# Nanobody swaps against a head-tail adaptor protein

The target is the head-tail adaptor protein from Rhodobacterales: MNAFATAMNMIFTDPNMAMDAIWFTGGTGPGVAIRVIRKSSDEITPFGAGRIQSETTQIDARVADMPTPASGDQIRIGQEDFILQGDPKLDRERLIWTLNTRTP

The starting nanobody, numbered sequentially like the target: QVQLVESGGGLVQAGGSLRLSCTASGRTISVYMYAWFRQAPGKEREFLATVVLHYPRTYYMDSVKGRFTISRDKGKNTVYLQMDSLKPEDTAVYYCTARSPDYKSPDYWGQGTQVTVSS

Backbone model:
């Protein structure tokens, strides 16, 4: 078992940290229910020269829930829609996608 | 170079308490979450507890919930594990870990500190 897999699963099942969402491949179709963590720029600690720009919404999702994310996919959280842009970023442990998004 | 350093381990009688500390040595690092793991002789490494920074929330495995408390020192890259009501089966090497918010950075691990609980 990956060292952090259990920890990440606890975080993603906590209703105070993660929220329900629907993932739509290609922005259409029936969608897949997933759990996500929505991050603002204030919630991401900047790291030197590689700082993330504050104008995009980042969404984290577990690889097990969202095995094939692609640019152009849509995630709906409540009444808000987010479109994946650019390549999804996989963490070193291959547990979590970090997804840059825009609004439609 | 960044190194996590655990301290506070040692020998303690069953029912006793220890407080482990974990501090970054070297350059300052950005941390998304800290976690504690342990490994007893002949066993797999076991996740124990984690704290997620910024939205400070803590999570515990059932085997330690109510006995162990993870916390951090605000303004420092220091995390603690308060261990109460220790049992002989808690004997292990304890490791702290840190995960950076930057996906390109590795996860950081300490070298471990020995905790021995005598009956």
């Amino acid at each position: 078992m990956n060292a952090f897999a259990t920890a990440m699963n606890m975080i993603f099942t906590d209703p105070n940290m993660a929220m329900d969402a629907i993932w739509f491949t290609g922005g259409t179709g029936p969608g897949v229910a997933i759990r996500v963590i929505r991050k603002s720029s204030d919630e991401i600690t900047p790291f030197g020269a590689g700082r993330i720009q504050s104008e995009t919404t980042q969404i984290d999702a577990r690889v097990a829930d969202m095995p094939t994310p692609a640019s152009g996919d849509q995630i709906r959280i409540g009444q808000e829609d987010f479109i994946l842009q650019g390549d999804p970023k996989l963490d070193r442990e291959r547990l979590i996608w970090t997804l840059n998004t825009r609004t439609p | 170079q960044v190194q996590l350093v655990e301290s506070g381990g040692g020998l303690v009688q069953a029912g006793g308490s220890l407080r482990l500390s974990c501090t970054a040595s070297g350059r300052t690092i950005s941390v998304y979450m800290y976690a504690w793991f342990r490994q007893a002789p002949g066993k797999e490494r076991e996740f124990l507890a984690t704290v997620v920074l910024h939205y400070p929330r803590t999570y515990y495995m059932d085997s330690v919930k109510g006995r162990f408390t993870i916390s951090r020192d605000k303004g420092k890259n220091t995390v603690y594990l308060q261990m109460d009501s220790l049992k002989p089966e808690d004997t292990a090497v304890y490791y702290c870990t840190a995960r950076s918010p930057d996906y390109k950075s590795p996860d950081y691990w300490g070298q471990g500190t020995q905790v021995t609980v005598s009956s």

None of these nanobodies was made or assayed, so all structures and binding effects are computed predictions.

## 1. What comes of tryptophan in place of Tyr59 and arginine in place of Tyr103?

The pair is predicted to be deleterious. In CDR2, Tyr59 lies against the target's Met10 and Ile11 and hydrogen-bonds to its Asp14, while Tyr103 in CDR3 rests on target Lys89. This candidate has no reliable pose, but tryptophan lacks the hydroxyl, and arginine might repel that lysine.

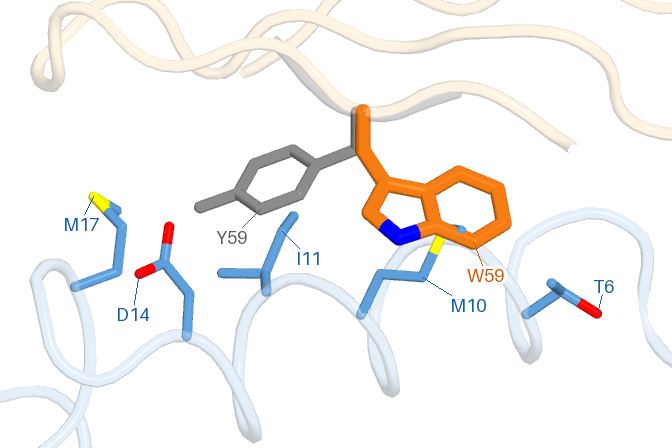
Tryptophan in place of Tyr59, overlaid on the earlier pose near target Met10, Ile11 and Asp14, with the old side chain gray, the new orange and target residues blue. These views use one predicted model apiece and draw its polar contacts as dashes; the description keeps to bonds found in a majority of the models.

## 2. How about tryptophan in place of Arg27 and tyrosine in place of Ser105?

Together they are predicted to boost binding, making this the incumbent. Position 27 in CDR1 has no lasting target contact either way, and position 105 in CDR3 still only grazes target Arg92. Nearby Tyr103 gains contact with target Asp91, so the benefit may be indirect.

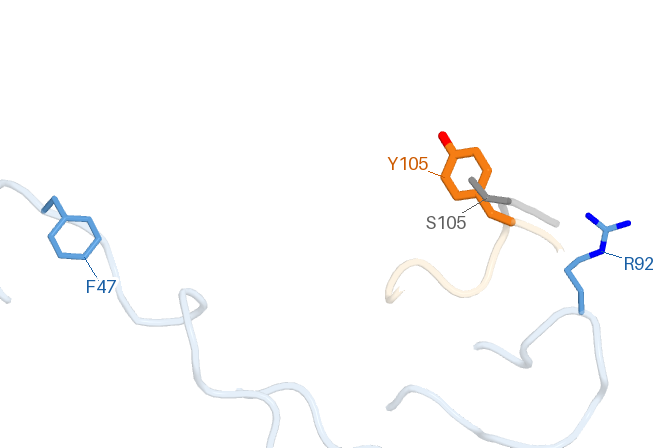
Tyrosine in place of Ser105, with target Phe47 and Arg92.

## 3. What follows from threonine in place of Val52 and phenylalanine in place of Thr97?

Predicted binding is sharply diminished. Val52 in CDR2 packs against target Ile11, and Thr97 in CDR3 against target Phe4. No dependable pose emerges, though threonine brings polarity to a greasy patch and phenylalanine may be too bulky.

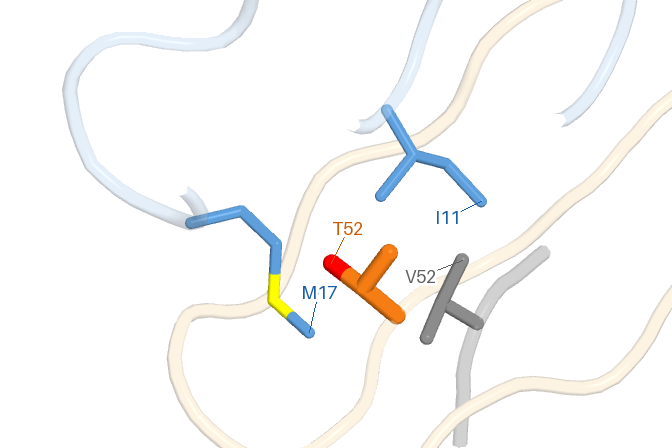
Threonine in place of Val52, with target Ile11 and Met17.

## 4. What about asparagine in place of Thr97 and serine in place of Tyr103?

These swaps are predicted to be strongly deleterious, and the pose is uncertain. Asparagine may suit target Phe4 less well than threonine does. Serine is probably too short to replace the ring lying across target Lys89, Leu90 and Asp91.

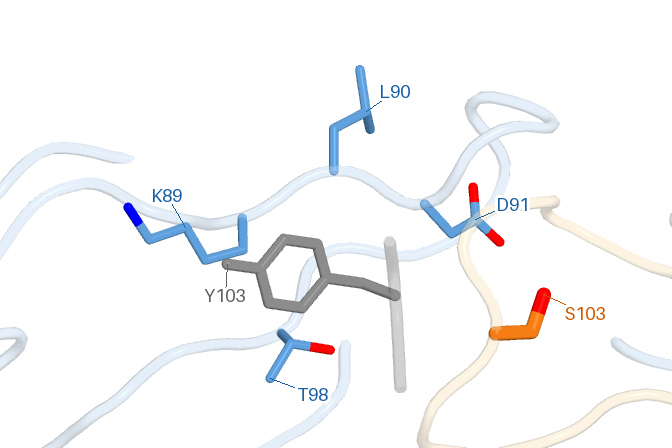
Serine in place of Tyr103, overlaid on the earlier pose beside target Lys89, Leu90 and Asp91.

## 5. How do leucine in place of Val31 and valine in place of Tyr55 fare?

They are predicted to diminish binding greatly. Val31 in CDR1 has no regular target partner, whereas Tyr55 in CDR2 covers target Met17. Losing that ring may matter, but there is no trustworthy pose to confirm it.

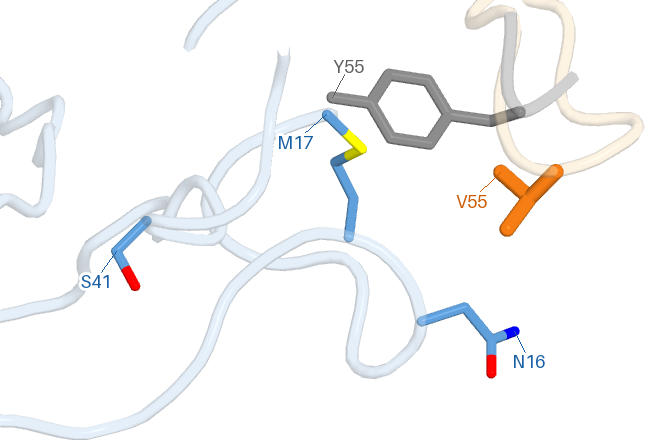
Valine in place of Tyr55, with target Asn16, Met17 and Ser41.

## 6. What happens with asparagine in place of Arg57 and glycine in place of Tyr59?

A strongly deleterious effect is predicted, with no settled pose. Arg57 in CDR2 forms a salt bridge with target Asp14 and touches Asn16 and Met17 beyond it. The swaps remove both that charge and Tyr59's hydroxyl, probably leaving the target's aspartate without partners.

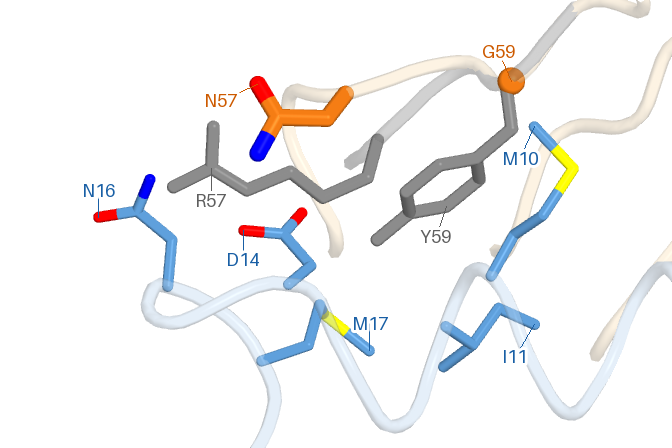
Asparagine in place of Arg57 and glycine in place of Tyr59, overlaid on the earlier pose around target Met10, Ile11, Asp14, Asn16 and Met17.

## 7. What do glutamine in place of Pro101 and serine in place of Asp107 do?

This CDR3 pair is predicted to be beneficial and becomes the incumbent. Proline only brushes target Lys39, while glutamine packs against it and adds a hydrogen bond involving the backbone. Asp107 sits near the like-charged target Glu93, whereas serine hydrogen-bonds to it and still touches target Phe4.

The binder's Arg99 also gains a salt bridge to that glutamate, although its Met33 loses target Met8. Relieved repulsion plausibly helps, but neither swap is tried alone.

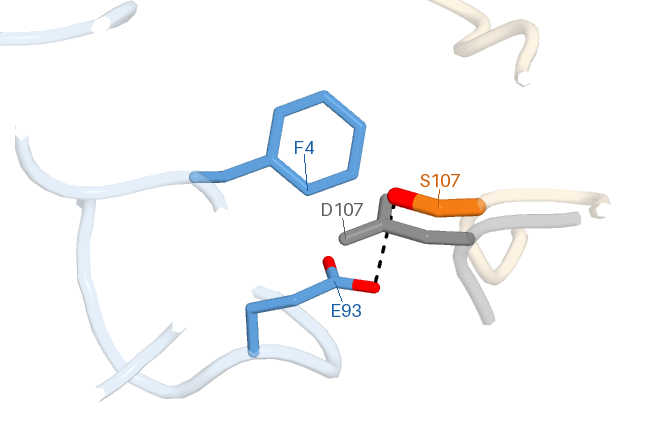
Serine in place of Asp107, with target Phe4 and Glu93.

## 8. What changes with phenylalanine in place of Tyr32 and arginine in place of Lys104?

Predicted binding gets a boost, and both swaps join the incumbent. In CDR1, Tyr32 skims target Ile11, Met17 and Ile37, while phenylalanine settles against that methionine, perhaps because a ring without a hydroxyl suits the nonpolar patch. Arg104 in CDR3 keeps the backbone-mediated hydrogen bond to target Arg92. Binder Arg99 loses its salt bridge to target Glu93.

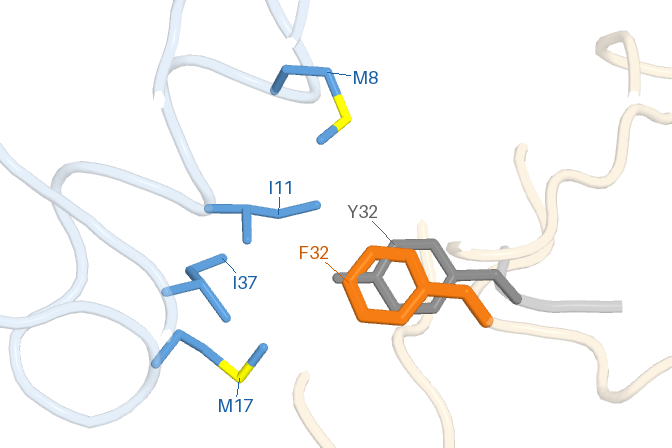
Phenylalanine in place of Tyr32, with target Met8, Ile11, Met17 and Ile37.

## 9. Where do phenylalanine in place of Tyr55 and isoleucine in place of Tyr103 lead?

The combination is predicted to be highly deleterious. Phe55 still meets target Met17, and Ile103 keeps target Lys89 and Thr98 but misses Asp91. Binder Phe32 and Met33 lose packing, and Gln101 its hydrogen bond to target Lys39, suggesting a wider loosening.

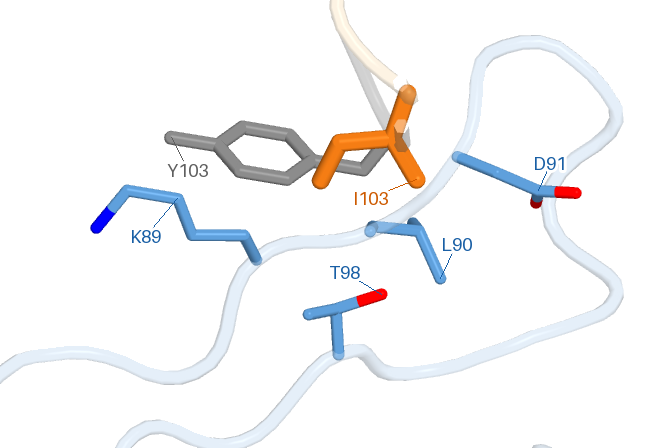
Isoleucine in place of Tyr103, with target Lys89, Leu90, Asp91 and Thr98.

## 10. And isoleucine in place of Val31 with methionine in place of Tyr34?

These CDR1 swaps are predicted to be beneficial and are carried into the incumbent. Neither position consistently touches the target before or after, and binder Met33 loses its packing on target Ile11. The contacts leave the gain unexplained.

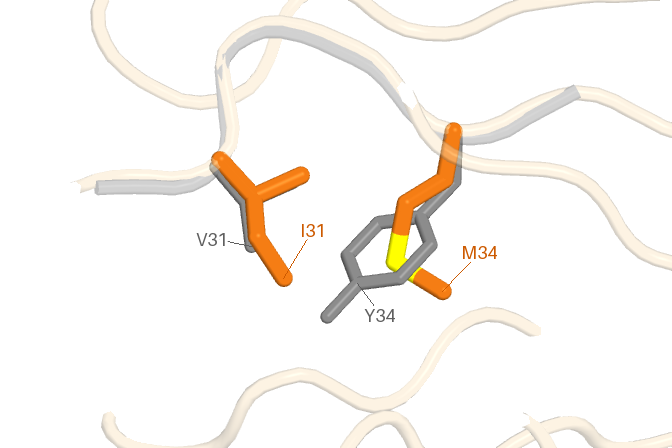
Isoleucine in place of Val31 and methionine in place of Tyr34, with no target residue close enough to draw.

## 11. What results from leucine in place of Met33 and valine in place of Ser100?

Binding is predicted to diminish. Leu33 in CDR1, like methionine, only grazes the target helix around Phe4, Met8 and Ile11, and position 100 in CDR3 still lacks a steady contact. Binder Tyr103 trades target Lys89 and Thr98 for Ile96 and a backbone hydrogen bond with Arg92, possibly a poorer arrangement.

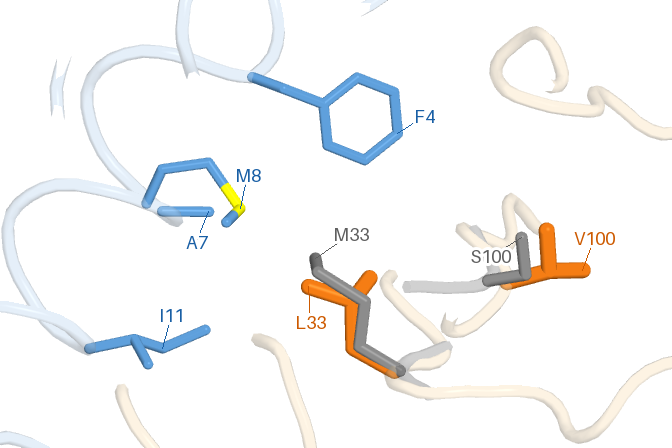
Leucine in place of Met33 and valine in place of Ser100, with target Phe4, Ala7, Met8 and Ile11.

## 12. What is the effect of arginine in place of Trp27 and glutamate in place of Pro106?

It is predicted to be deleterious. Position 27 still has no stable target contact. In CDR3, Glu106 keeps proline's packing on target Arg92 and adds a salt bridge, but binder Tyr103 loses target Asp91 and framework Phe47 loses target Met10. Proline's rigidity may matter, though restoring Arg27 could also contribute.

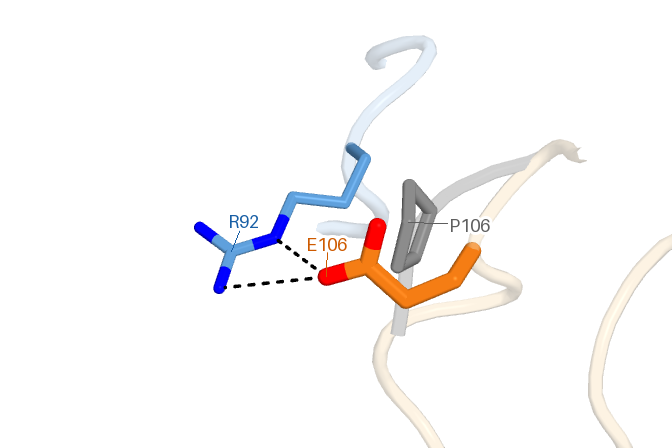
Glutamate in place of Pro106, with target Arg92.

## 13. How do isoleucine in place of Thr97 and lysine in place of Pro106 compare?

They are predicted to diminish binding substantially. Ile97 still meets target Phe4, and Lys106 still meets target Arg92, now with like charge. Binder Arg99 regains its salt bridge to target Glu93, but Ser107 stops packing there and framework Trp109 leaves target Ala3. Added bulk or lost rigidity may unsettle CDR3.

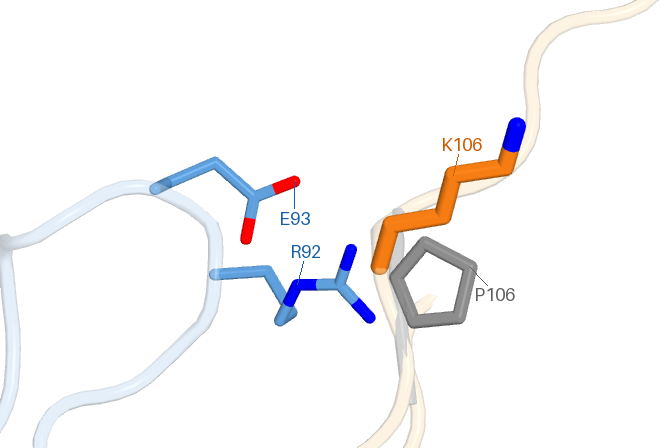
Lysine in place of Pro106, with target Arg92 and Glu93.

## 14. What about valine in place of Tyr55 with glutamate in place of Pro106?

The prediction is deleterious. Val55 still reaches target Met17, Glu106 forms a salt bridge with target Arg92, and binder Tyr105 gains a hydrogen bond to target Asp60. These gains apparently fall short, as binder Gln101 loses its hydrogen bond to target Lys39 and Tyr103 its contact with target Asp91.

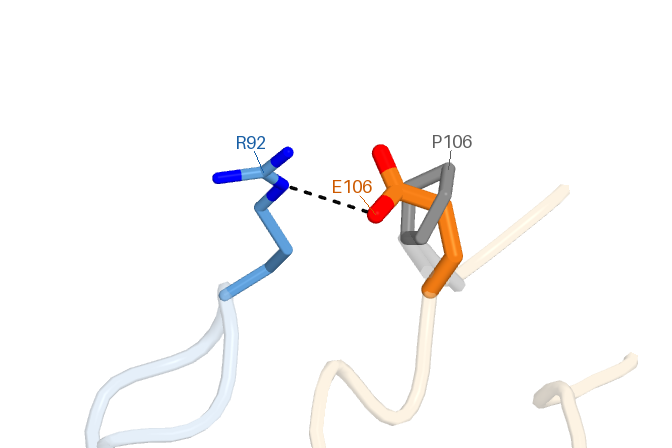
Glutamate in place of Pro106, beside target Arg92.

## 15. And valine in place of Tyr55 with glutamine in place of Pro106?

Predicted binding diminishes steeply. Both positions keep their target neighbours, but binder Gln101 and Tyr103 suffer the same losses, and Phe32 slips off target Met17. Only position 106 differs from candidate 14, so glutamate's salt bridge to target Arg92, which glutamine cannot form, probably softens the loss there.

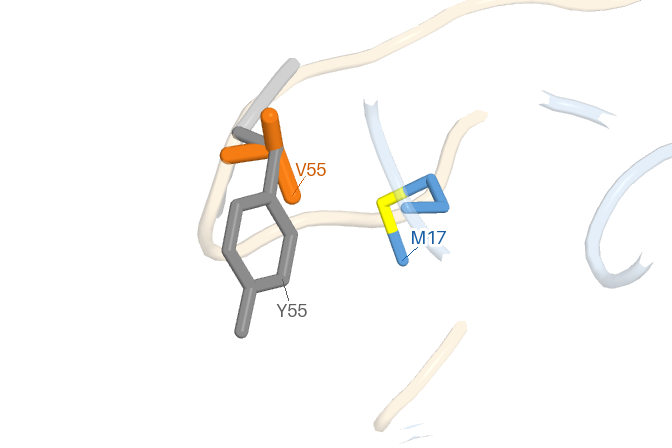
Valine in place of Tyr55, with target Met17.

## 16. What comes of serine in place of Ile29 and glycine in place of Pro56?

This pair is predicted to be very deleterious. Neither position, in CDR1 and CDR2 respectively, holds a target contact before or after. Binder Met33 gains target Phe4 while Gln101 loses its hydrogen bond to target Lys39, which explains little. The original residues may support the loops' shapes.

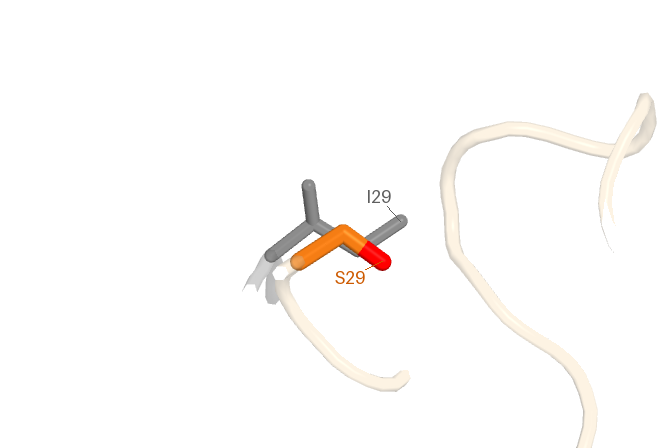
Serine in place of Ile29, with no target residue near enough to show.

## 17. What happens with arginine in place of Tyr59 and histidine in place of Ser107?

They are predicted to diminish binding severely, leaving no credible pose. Arginine could pair with target Asp14 but may poorly replace the ring against target Met10 and Ile11. Histidine may crowd the spot beside target Phe4 where serine hydrogen-bonds to target Glu93.

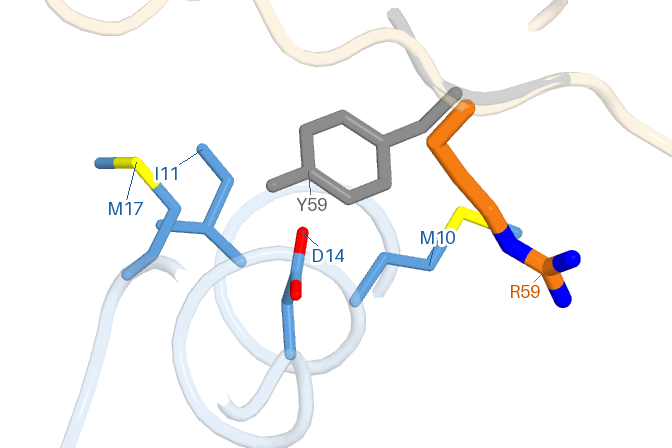
Arginine in place of Tyr59, overlaid on the earlier pose near target Met10, Ile11, Asp14 and Met17.

## Which design comes out on top?

Candidate 10 does, with a confidently modelled interface and predicted binding far better than the start's. It carries Trp27, Ile31, Phe32, Met34, Gln101, Arg104, Tyr105 and Ser107.

Its sequence: QVQLVESGGGLVQAGGSLRLSCTASGWTISIFMMAWFRQAPGKEREFLATVVLHYPRTYYMDSVKGRFTISRDKGKNTVYLQMDSLKPEDTAVYYCTARSQDYRYPSYWGQGTQVTVSS

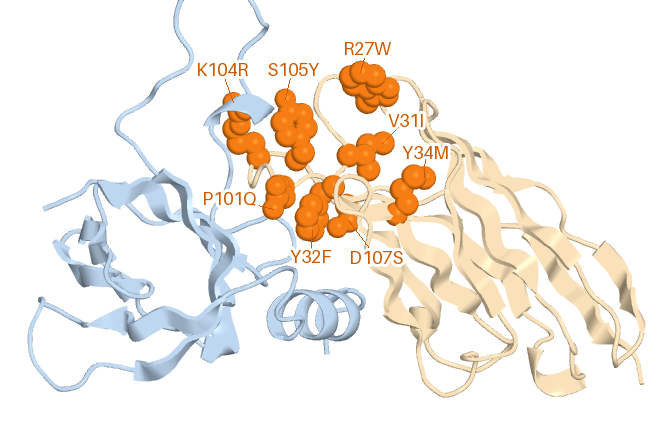
The whole final complex, target pale blue and binder pale orange, with side chains that differ from the start as orange spheres.

## What does this target want from a binder?

The predictions favor nonpolar cover for the target's N-terminal helix and Met17, supplied by binder Phe32, Val52, Tyr55 and Tyr59 and by framework Phe37, Phe47, Met61 and Trp109. Target Asp14 is served by the binder's positive Arg57 and hydrogen-bonding Tyr59.

In CDR3, they favor compact Thr97 against target Phe4, Arg99 paired with target Asp91, polar Gln101 at target Lys39, and aromatic Tyr103 across target Lys89, Asp91 and Thr98. Rigid Pro106 suits target Arg92, and small, uncharged Ser107 suits target Glu93.

They disfavor negative charge beside that glutamate, larger side chains at binder position 97, and replacing the binder's Tyr55, Tyr59, Tyr103 or Pro106, even for a new salt bridge. Because every candidate pairs two swaps, these single-position preferences remain inferences.